Side-chain replacements in a nanobody designed against an acyl-CoA thioester hydrolase

The target is an acyl-CoA thioester hydrolase from Bacteroidota, or possibly one domain of it. The site spans helices, strands and a neighbouring loop.

Target sequence: MHTYSESFDVAPSDLDELNHVNNIRYVEWIQDISKKHWHKATTEDIRQSMIWVVRNHNISYQKSAVLGDTIQIETYIAENKGPISTRVVEIKNKNTGDLLVKGTTDWCLLDAKTFRPKRVPEEVAALFMS

Starting nanobody (VHH) binder: QVQLVESGGGMVQPGGSLRLSCAASGFTFKNYDMHWVRRAPGKGPEWVSTINAIGNSISYADSVEGRFTISRDNAKNTLYLQMNSLKPEDTALYYCAKIDFGDSFDPTIYWGQGTQVTVSS

Here is the predicted structure of the unmutated complex.
């Protein structure tokens, strides 16, 4: 299972009126790391031929983060089934190890030249499984 | 009854700009990702751009990135495509599209009638 991770500090602009990280921020971070992992693992030719559309997001909020916390985000592809690739993102407090947010997203692959669902090719799936 | 109505197409010279609009009705627009797709003469459909439901995640085909900007106004149920630095290769019928995933891996794709963009000197 190929994982991709990042770390960064909570910024004041991330906070809501209760001085916790805004739930919308976690969604943005999930989307950002997913896109980075895709770009890092794939070639330009692959990216030009494939588009990914969200079919479903499931996001579980466990604990809040606050100013002064360091965020650790990790992502991986859990399963590919037909045109659907299921991605997991885990957001943790780097210093405590606490899980803050877990997201599971079903991405549907469309062929960029036909705009129709397409089975995830084995060579693409392998990039995220080794 | 899902309806998508594209407008704003026309004839322009290379290097010109156009702004396309897609008026949506018959569904809760703000809940759906929206897409621009184009069909050049004699070609099949080609994906151009996608914007998610709330408007904060955007992607483009490599051929248009840096030149086109997708946006949406959820209060007006309208999708937009700002097209700058137009090239003859951008000549196509432009459609907005909505994907409805129901319970199937074979979703229903709704299209408008399209709006023609012609780039020539």
């Amino acid at each position: 299972m190929h994982t991709y991770s990042e770390s960064f500090d909570v910024a004041p602009s991330d906070l809501d009126e209760l001085n916790h990280v805004n739930n919308i921020r976690y969604v943005e971070w999930i989307q950002d790391i997913s896109k980075k992992h895709w770009h890092k693992a794939t070639t330009e030719d692959i990216r030009q031929s494939m588009i990914w559309v969200v079919r479903n997001h499931n996001i579980s909020y466990q604990k809040s983060a606050v100013l002064g916390d360091t965020i650790q985000i990790e992502t991986y592809i859990a399963e590919n089934k037909g045109p659907i690739s299921t991605r997991v993102v885990e957001i943790k407090n780097k210093n405590t190890g606490d899980l803050l947010v877990k997201g599971t997203t079903d991405w549907c692959l469309l062929d960029a030249k036909t705009f129709r669902p397409k089975r995830v090719p084995e060579e693409v799936a392998a990039l995220f499984m080794s | 009854q899902v309806q998508l109505v594209e407008s704003g197409g026309g004839m322009v010279q290379p290097g010109g700009s156009l702004r396309l609009s897609c008026a949506a009705s018959g569904f809760t627009f703000k809940n759906y990702d929206m897409h621009w797709v184009r069909r050049a003469p004699g070609k099949g459909p080609e994906w151009v751009s996608t914007i998610n439901a709330i408007g904060n995640s955007i992607s483009y085909a490599d051929s248009v990135e840096g030149r086109f900007t997708i946006s949406r106004d959820n209060a007006k149920n309208t999708l937009y495509l700002q097209m700058n630095s137009l090239k003859p290769e951008d000549t196509a019928l432009y459609y907005c599209a909505k994907i409805d995933f129901g319970d199937s891996f074979d979703p229903t794709i709704y299209w408008g009638q399209g709006t023609q963009v012609t780039v020539s000197s």

Numbering is sequential along each chain and follows no antibody scheme. All structures are models, and every binding outcome is predicted from them rather than measured.

The first candidate, I99V in CDR3, increases predicted affinity. Valine packs against target Val53 and Phe115 just as isoleucine does, so the contacts leave the gain unexplained, though the smaller side chain may fit more easily. The replacement is carried forward.

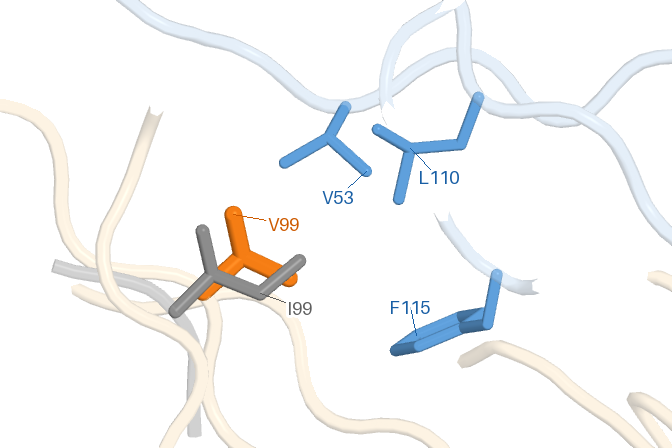
I99V, with the old side chain in gray, the new one in orange, and target Val53, Leu110 and Phe115 in blue. Each close-up shows one of several predicted models, with close polar atoms joined by dashes; the description keeps to bonds found in a majority of the models.

With F101N, also in CDR3, predicted affinity decreases sharply. Binder Phe101 rests on target strand residues Val53, Arg55 and Cys108, a surface that a small polar amide probably covers poorly. The candidate cannot be placed reliably on the target.

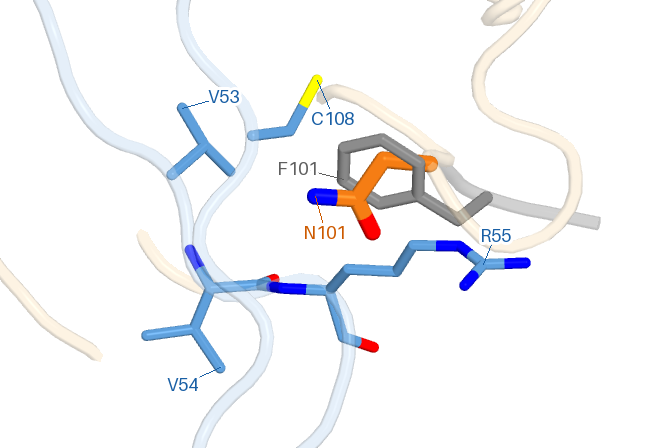
F101N laid onto the earlier pose, with target Val53, Val54, Arg55 and Cys108.

The CDR2 replacement I58A leaves predicted affinity about the same and is not kept. Both residues hydrogen-bond to target Lys35 through the backbone, which suggests that the isoleucine side chain adds little.

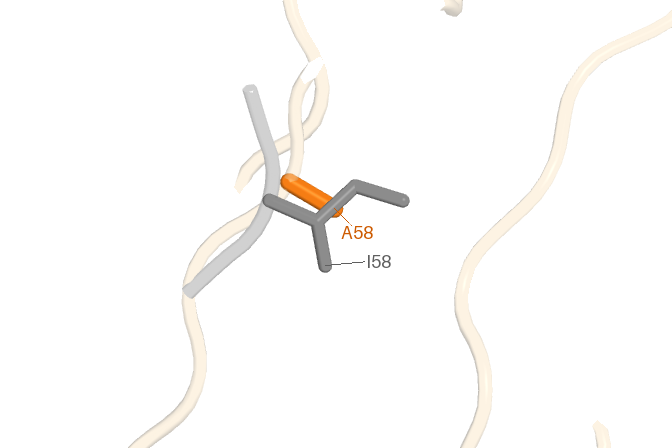
I58A, with no target residue near enough to draw.

D106W in CDR3 causes a large decrease in predicted affinity. Binder Asp106 forms a salt bridge with target Arg116. Tryptophan removes the charge and adds bulk, either of which could explain why no dependable binding mode emerges.

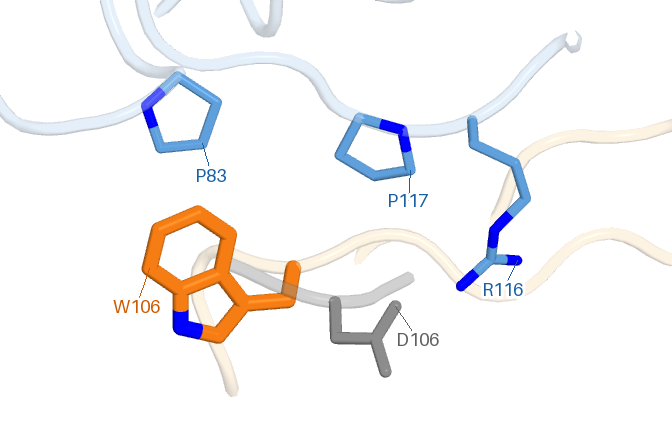
D106W laid onto the earlier pose, with target Pro83, Arg116 and Pro117.

For F101L, predicted affinity falls steeply, and the binder's placement becomes uncertain. Leucine is hydrophobic but lacks a flat ring, so packing on target Val53, Arg55 and Cys108 seems to depend on shape as well.

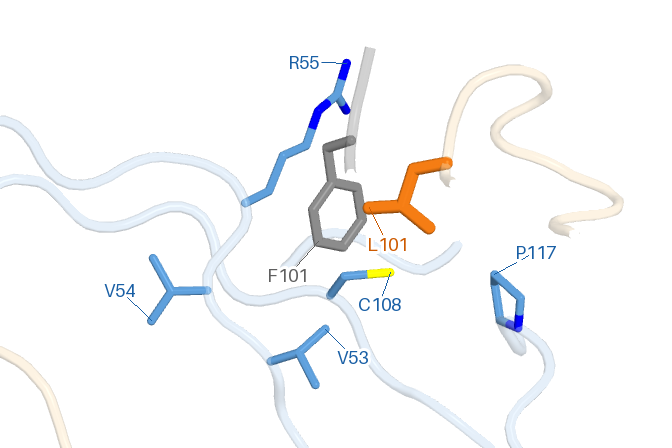
F101L near target Val53, Arg55 and Cys108.

The CDR3 pair V99M/P107Y decreases predicted affinity. Binder residue 99 trades target Val53 and Phe115 for Leu110 and Pro117. Binder Tyr107 keeps the proline's contact with target Pro117 and adds a hydrogen bond to Arg116, whose salt bridge with binder Asp106 disappears. Either replacement could be responsible.

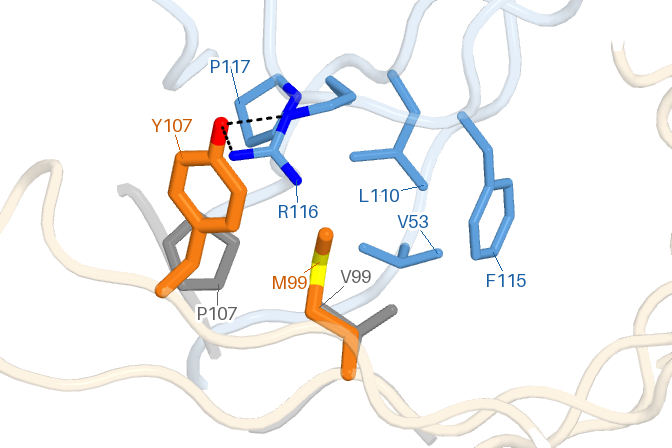
V99M/P107Y among target Val53, Leu110, Phe115, Arg116 and Pro117.

G102V/P107W lowers predicted affinity greatly and yields no trustworthy complex. Beforehand, the backbone of binder Gly102 hydrogen-bonds to target Arg55, and binder Pro107 lies against target Pro117. Glycine and proline both have unusual backbone preferences, so either replacement might reshape CDR3.

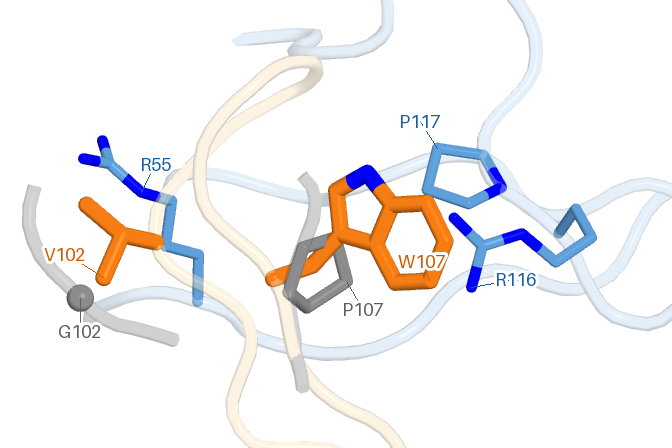
G102V/P107W laid onto the earlier pose, with target Arg55, Arg116 and Pro117.

With H35I/D103W, predicted affinity drops far below that of the best design so far. Binder His35 in CDR1 packs against target Phe115, whereas Asp103 in CDR3 only grazes target Arg55. The new contacts are too uncertain to read, and the two effects cannot be separated.

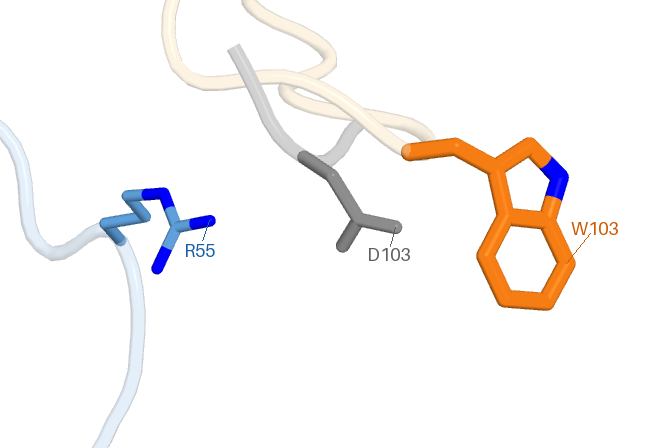
D103W beside target Arg55.

Predicted affinity is essentially unchanged by I54F in CDR2. Isoleucine touches target helix residues Ile24 and Glu28, while phenylalanine touches Val27, apparently an even exchange. The binder keeps Ile54.

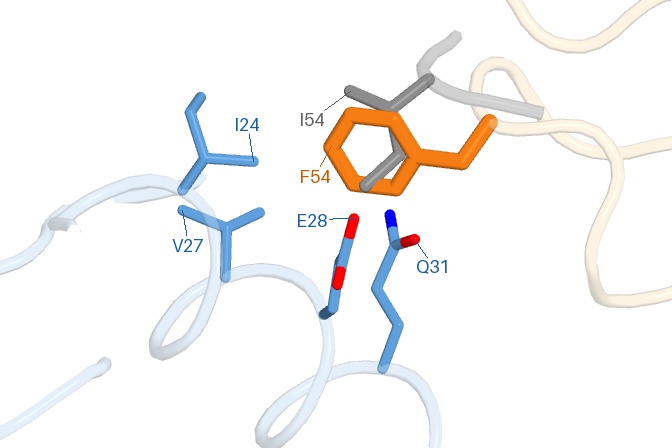
I54F with target Ile24, Val27, Glu28 and Gln31.

The I58W candidate shows decreased predicted affinity. The backbone hydrogen bond to target Lys35 gives way to a glancing contact. Since alanine preserves that bond, the bulky indole may be pushing the backbone out of position.

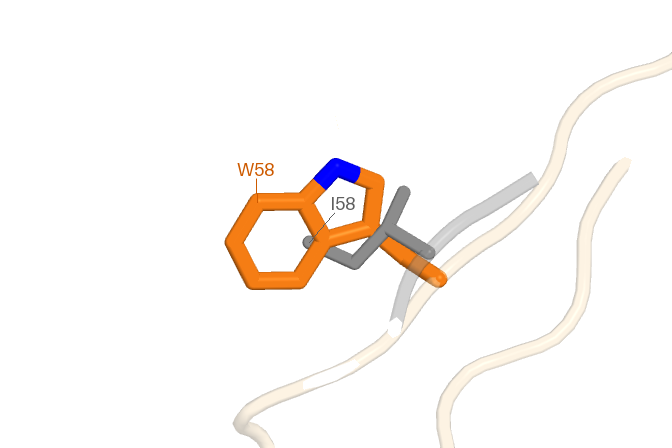
I58W, with no target residue within drawing range.

F101W decreases predicted affinity substantially, and no reliable arrangement of the two proteins is found. Tryptophan is aromatic, but its double ring may be too large for the space phenylalanine occupies against target Val53, Arg55 and Cys108.

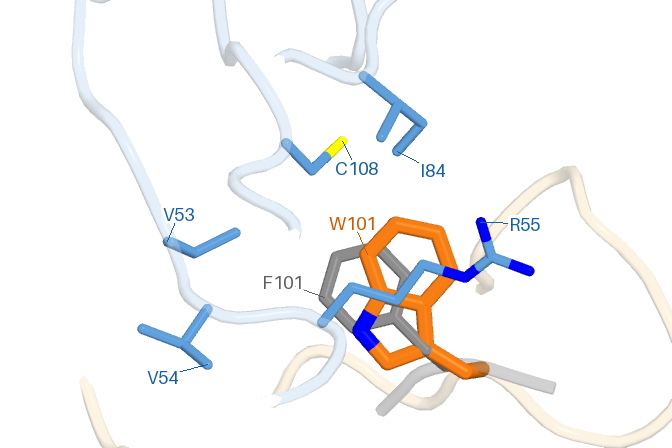
F101W with target Val53, Arg55, Ile84 and Cys108.

For F101L/F105L, predicted affinity decreases. The replacements remove both the ring on target Val53, Arg55 and Cys108 and that of binder Phe105, which lies on target Lys81, Pro83 and Ile84. The loss is milder than with F101L alone, but the model is too uncertain to show why.

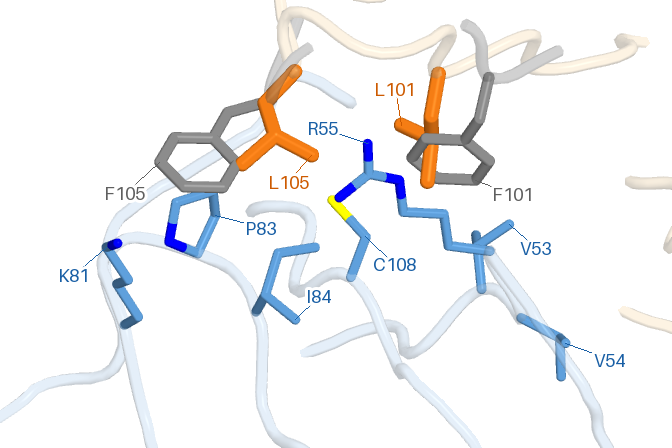
F101L/F105L with target Val53, Arg55, Lys81, Pro83, Ile84 and Cys108.

I109T in CDR3 brings a steep decrease in predicted affinity and leaves the binding mode unresolved. Binder Ile109 helps enclose target Phe115, and the smaller, more polar threonine is probably a poor partner for that ring.

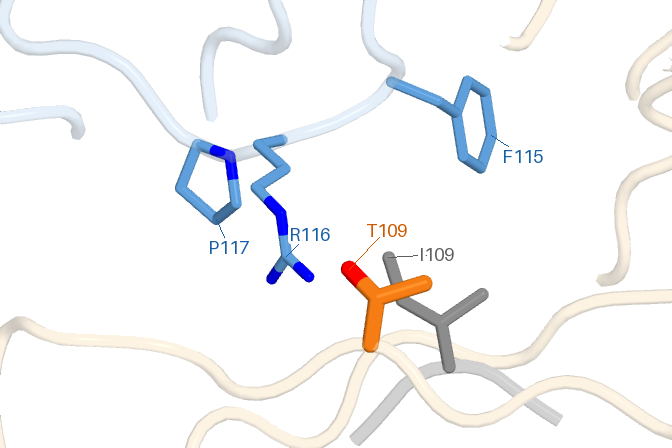
I109T next to target Phe115, Arg116 and Pro117.

With F105G, predicted affinity increases. Packing on target Lys81, Pro83 and Ile84 is lost, glycine merely brushes target Arg55, and binder Asp106 loses its salt bridge to target Arg116. These contacts do not explain the gain; perhaps a more flexible CDR3 seats its other residues better. F105G joins I99V in the best design so far.

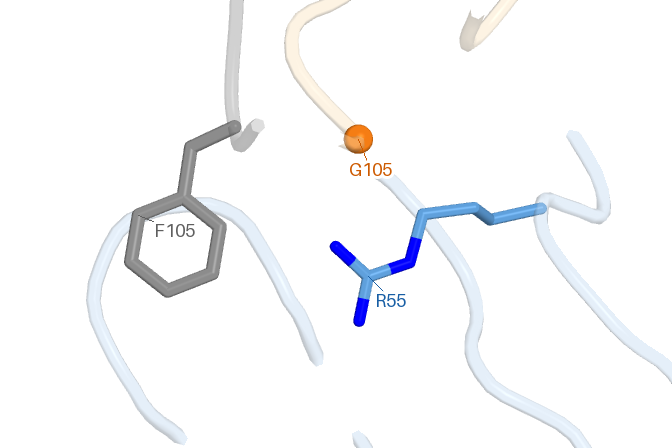
F105G near target Arg55, with the old binder laid onto the new pose.

On this background, V99M greatly decreases predicted affinity. Methionine contacts target Leu110 in place of Val53 and Phe115, and binder Asp62 loses a backbone hydrogen bond to target Gln48. The long side chain appears ill suited to a space that accepts valine or isoleucine.

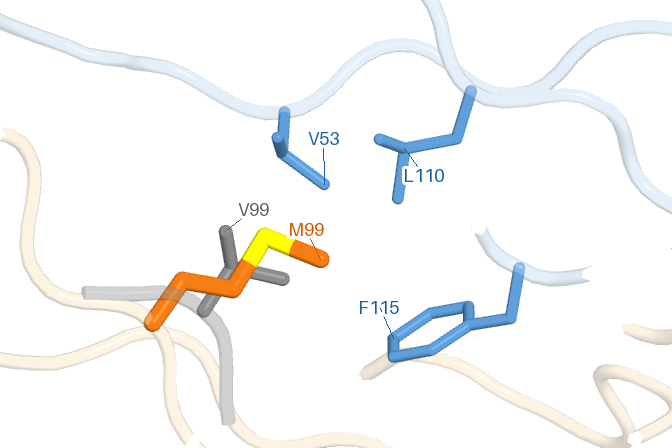
V99M with target Val53, Leu110 and Phe115.

The CDR2 pair N52R/N56G increases predicted affinity. Binder Asn52 hydrogen-bonds to target Gln31, whereas the longer arginine packs along target Gln31 and Trp107 and hydrogen-bonds to the backbone of target Trp52. Binder residue 56 gives up its hydrogen bond to target Asp32 and has no lasting contact as glycine. Nearby, binder Ile54 gains packing on target Ile24 and Val27 and a backbone hydrogen bond to Gln31. Arginine's reach and glycine's flexibility may each contribute, and both are carried forward.

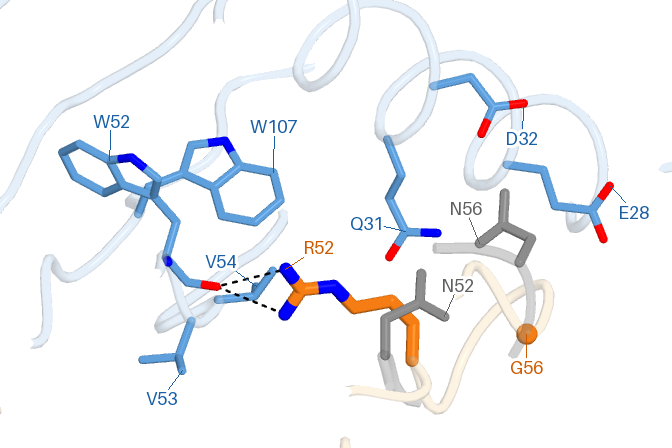
N52R/N56G with target Gln31, Asp32, Trp52 and Trp107.

Under I54E/P107N, predicted affinity decreases heavily, and the binder has no well-defined position. Binder Ile54 had been packing on target Ile24 and Val27, and binder Pro107 on target Pro117. Polar side chains plausibly suit neither nonpolar patch, though their separate costs are unknown.

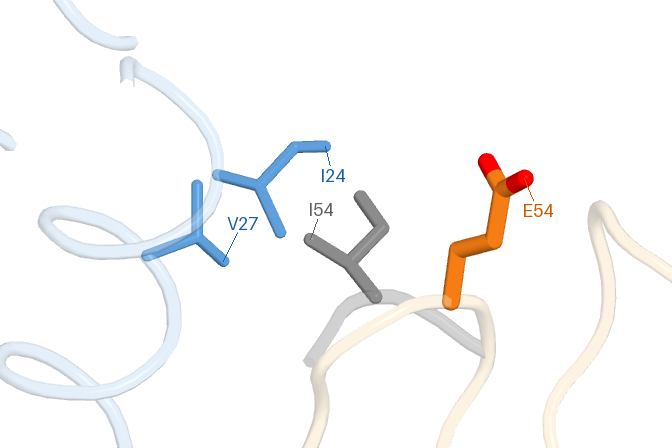
I54E laid onto the earlier pose, with target Ile24 and Val27.

F101Y produces a large decrease in predicted affinity. Tyrosine still lies against target Arg55 and Cys108 but loses Val53, suggesting that the added hydroxyl shifts the ring off part of its seat.

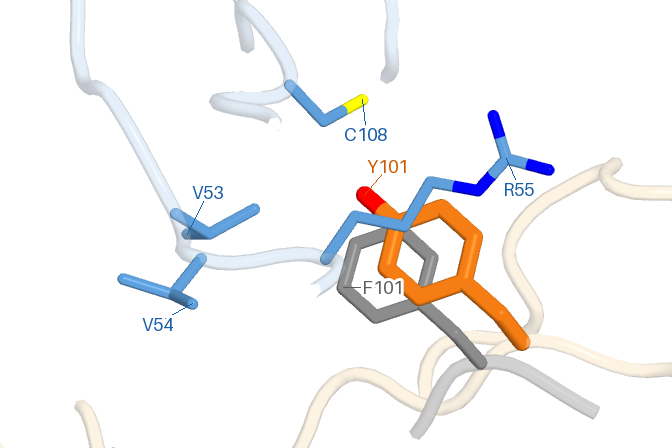
F101Y with target Val53, Val54, Arg55 and Cys108.

The best design overall carries N52R/N56G/I99V/F105G. Its predicted affinity is far higher than that of the start, and its interface is modelled with moderate confidence.

Final sequence: QVQLVESGGGMVQPGGSLRLSCAASGFTFKNYDMHWVRRAPGKGPEWVSTIRAIGGSISYADSVEGRFTISRDNAKNTLYLQMNSLKPEDTALYYCAKVDFGDSGDPTIYWGQGTQVTVSS

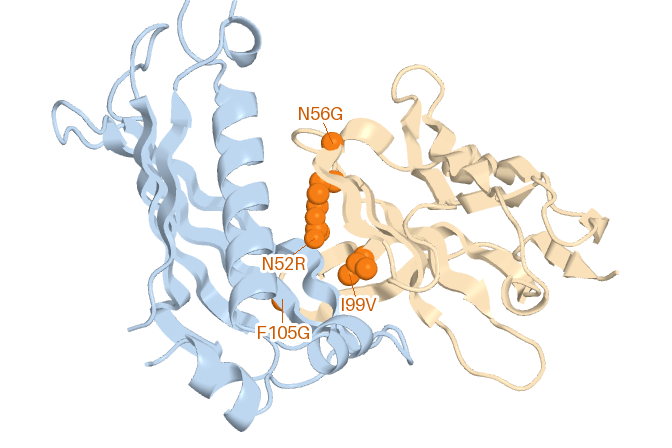
The final complex, with the target in pale blue, the binder in pale orange and side chains that differ from the start as orange spheres.

The predictions favor a binder that surrounds target Phe115 with a largely nonpolar pocket, built here from His35, Val37, Trp47, Ala97, Val99, Ile109 and Trp111. Within it, position 99 does best with compact valine, and 109 prefers isoleucine to threonine. Framework Trp47 also makes a backbone hydrogen bond with target Ala112, though no candidate tests it. Against target Val53, Arg55 and Cys108, binder position 101 favors phenylalanine over every alternative tried.

In CDR2, the predictions favor Arg52 together with Gly56, a hydrophobic residue at 54, and a small or medium side chain at 58 that preserves the backbone bond to target Lys35. In CDR3, they favor glycine at 105 and retention of Gly102 and Pro107, although these two are replaced only within paired changes. They argue against methionine at binder position 99, tryptophan at 58 or 106, and polar side chains facing the target's nonpolar patches.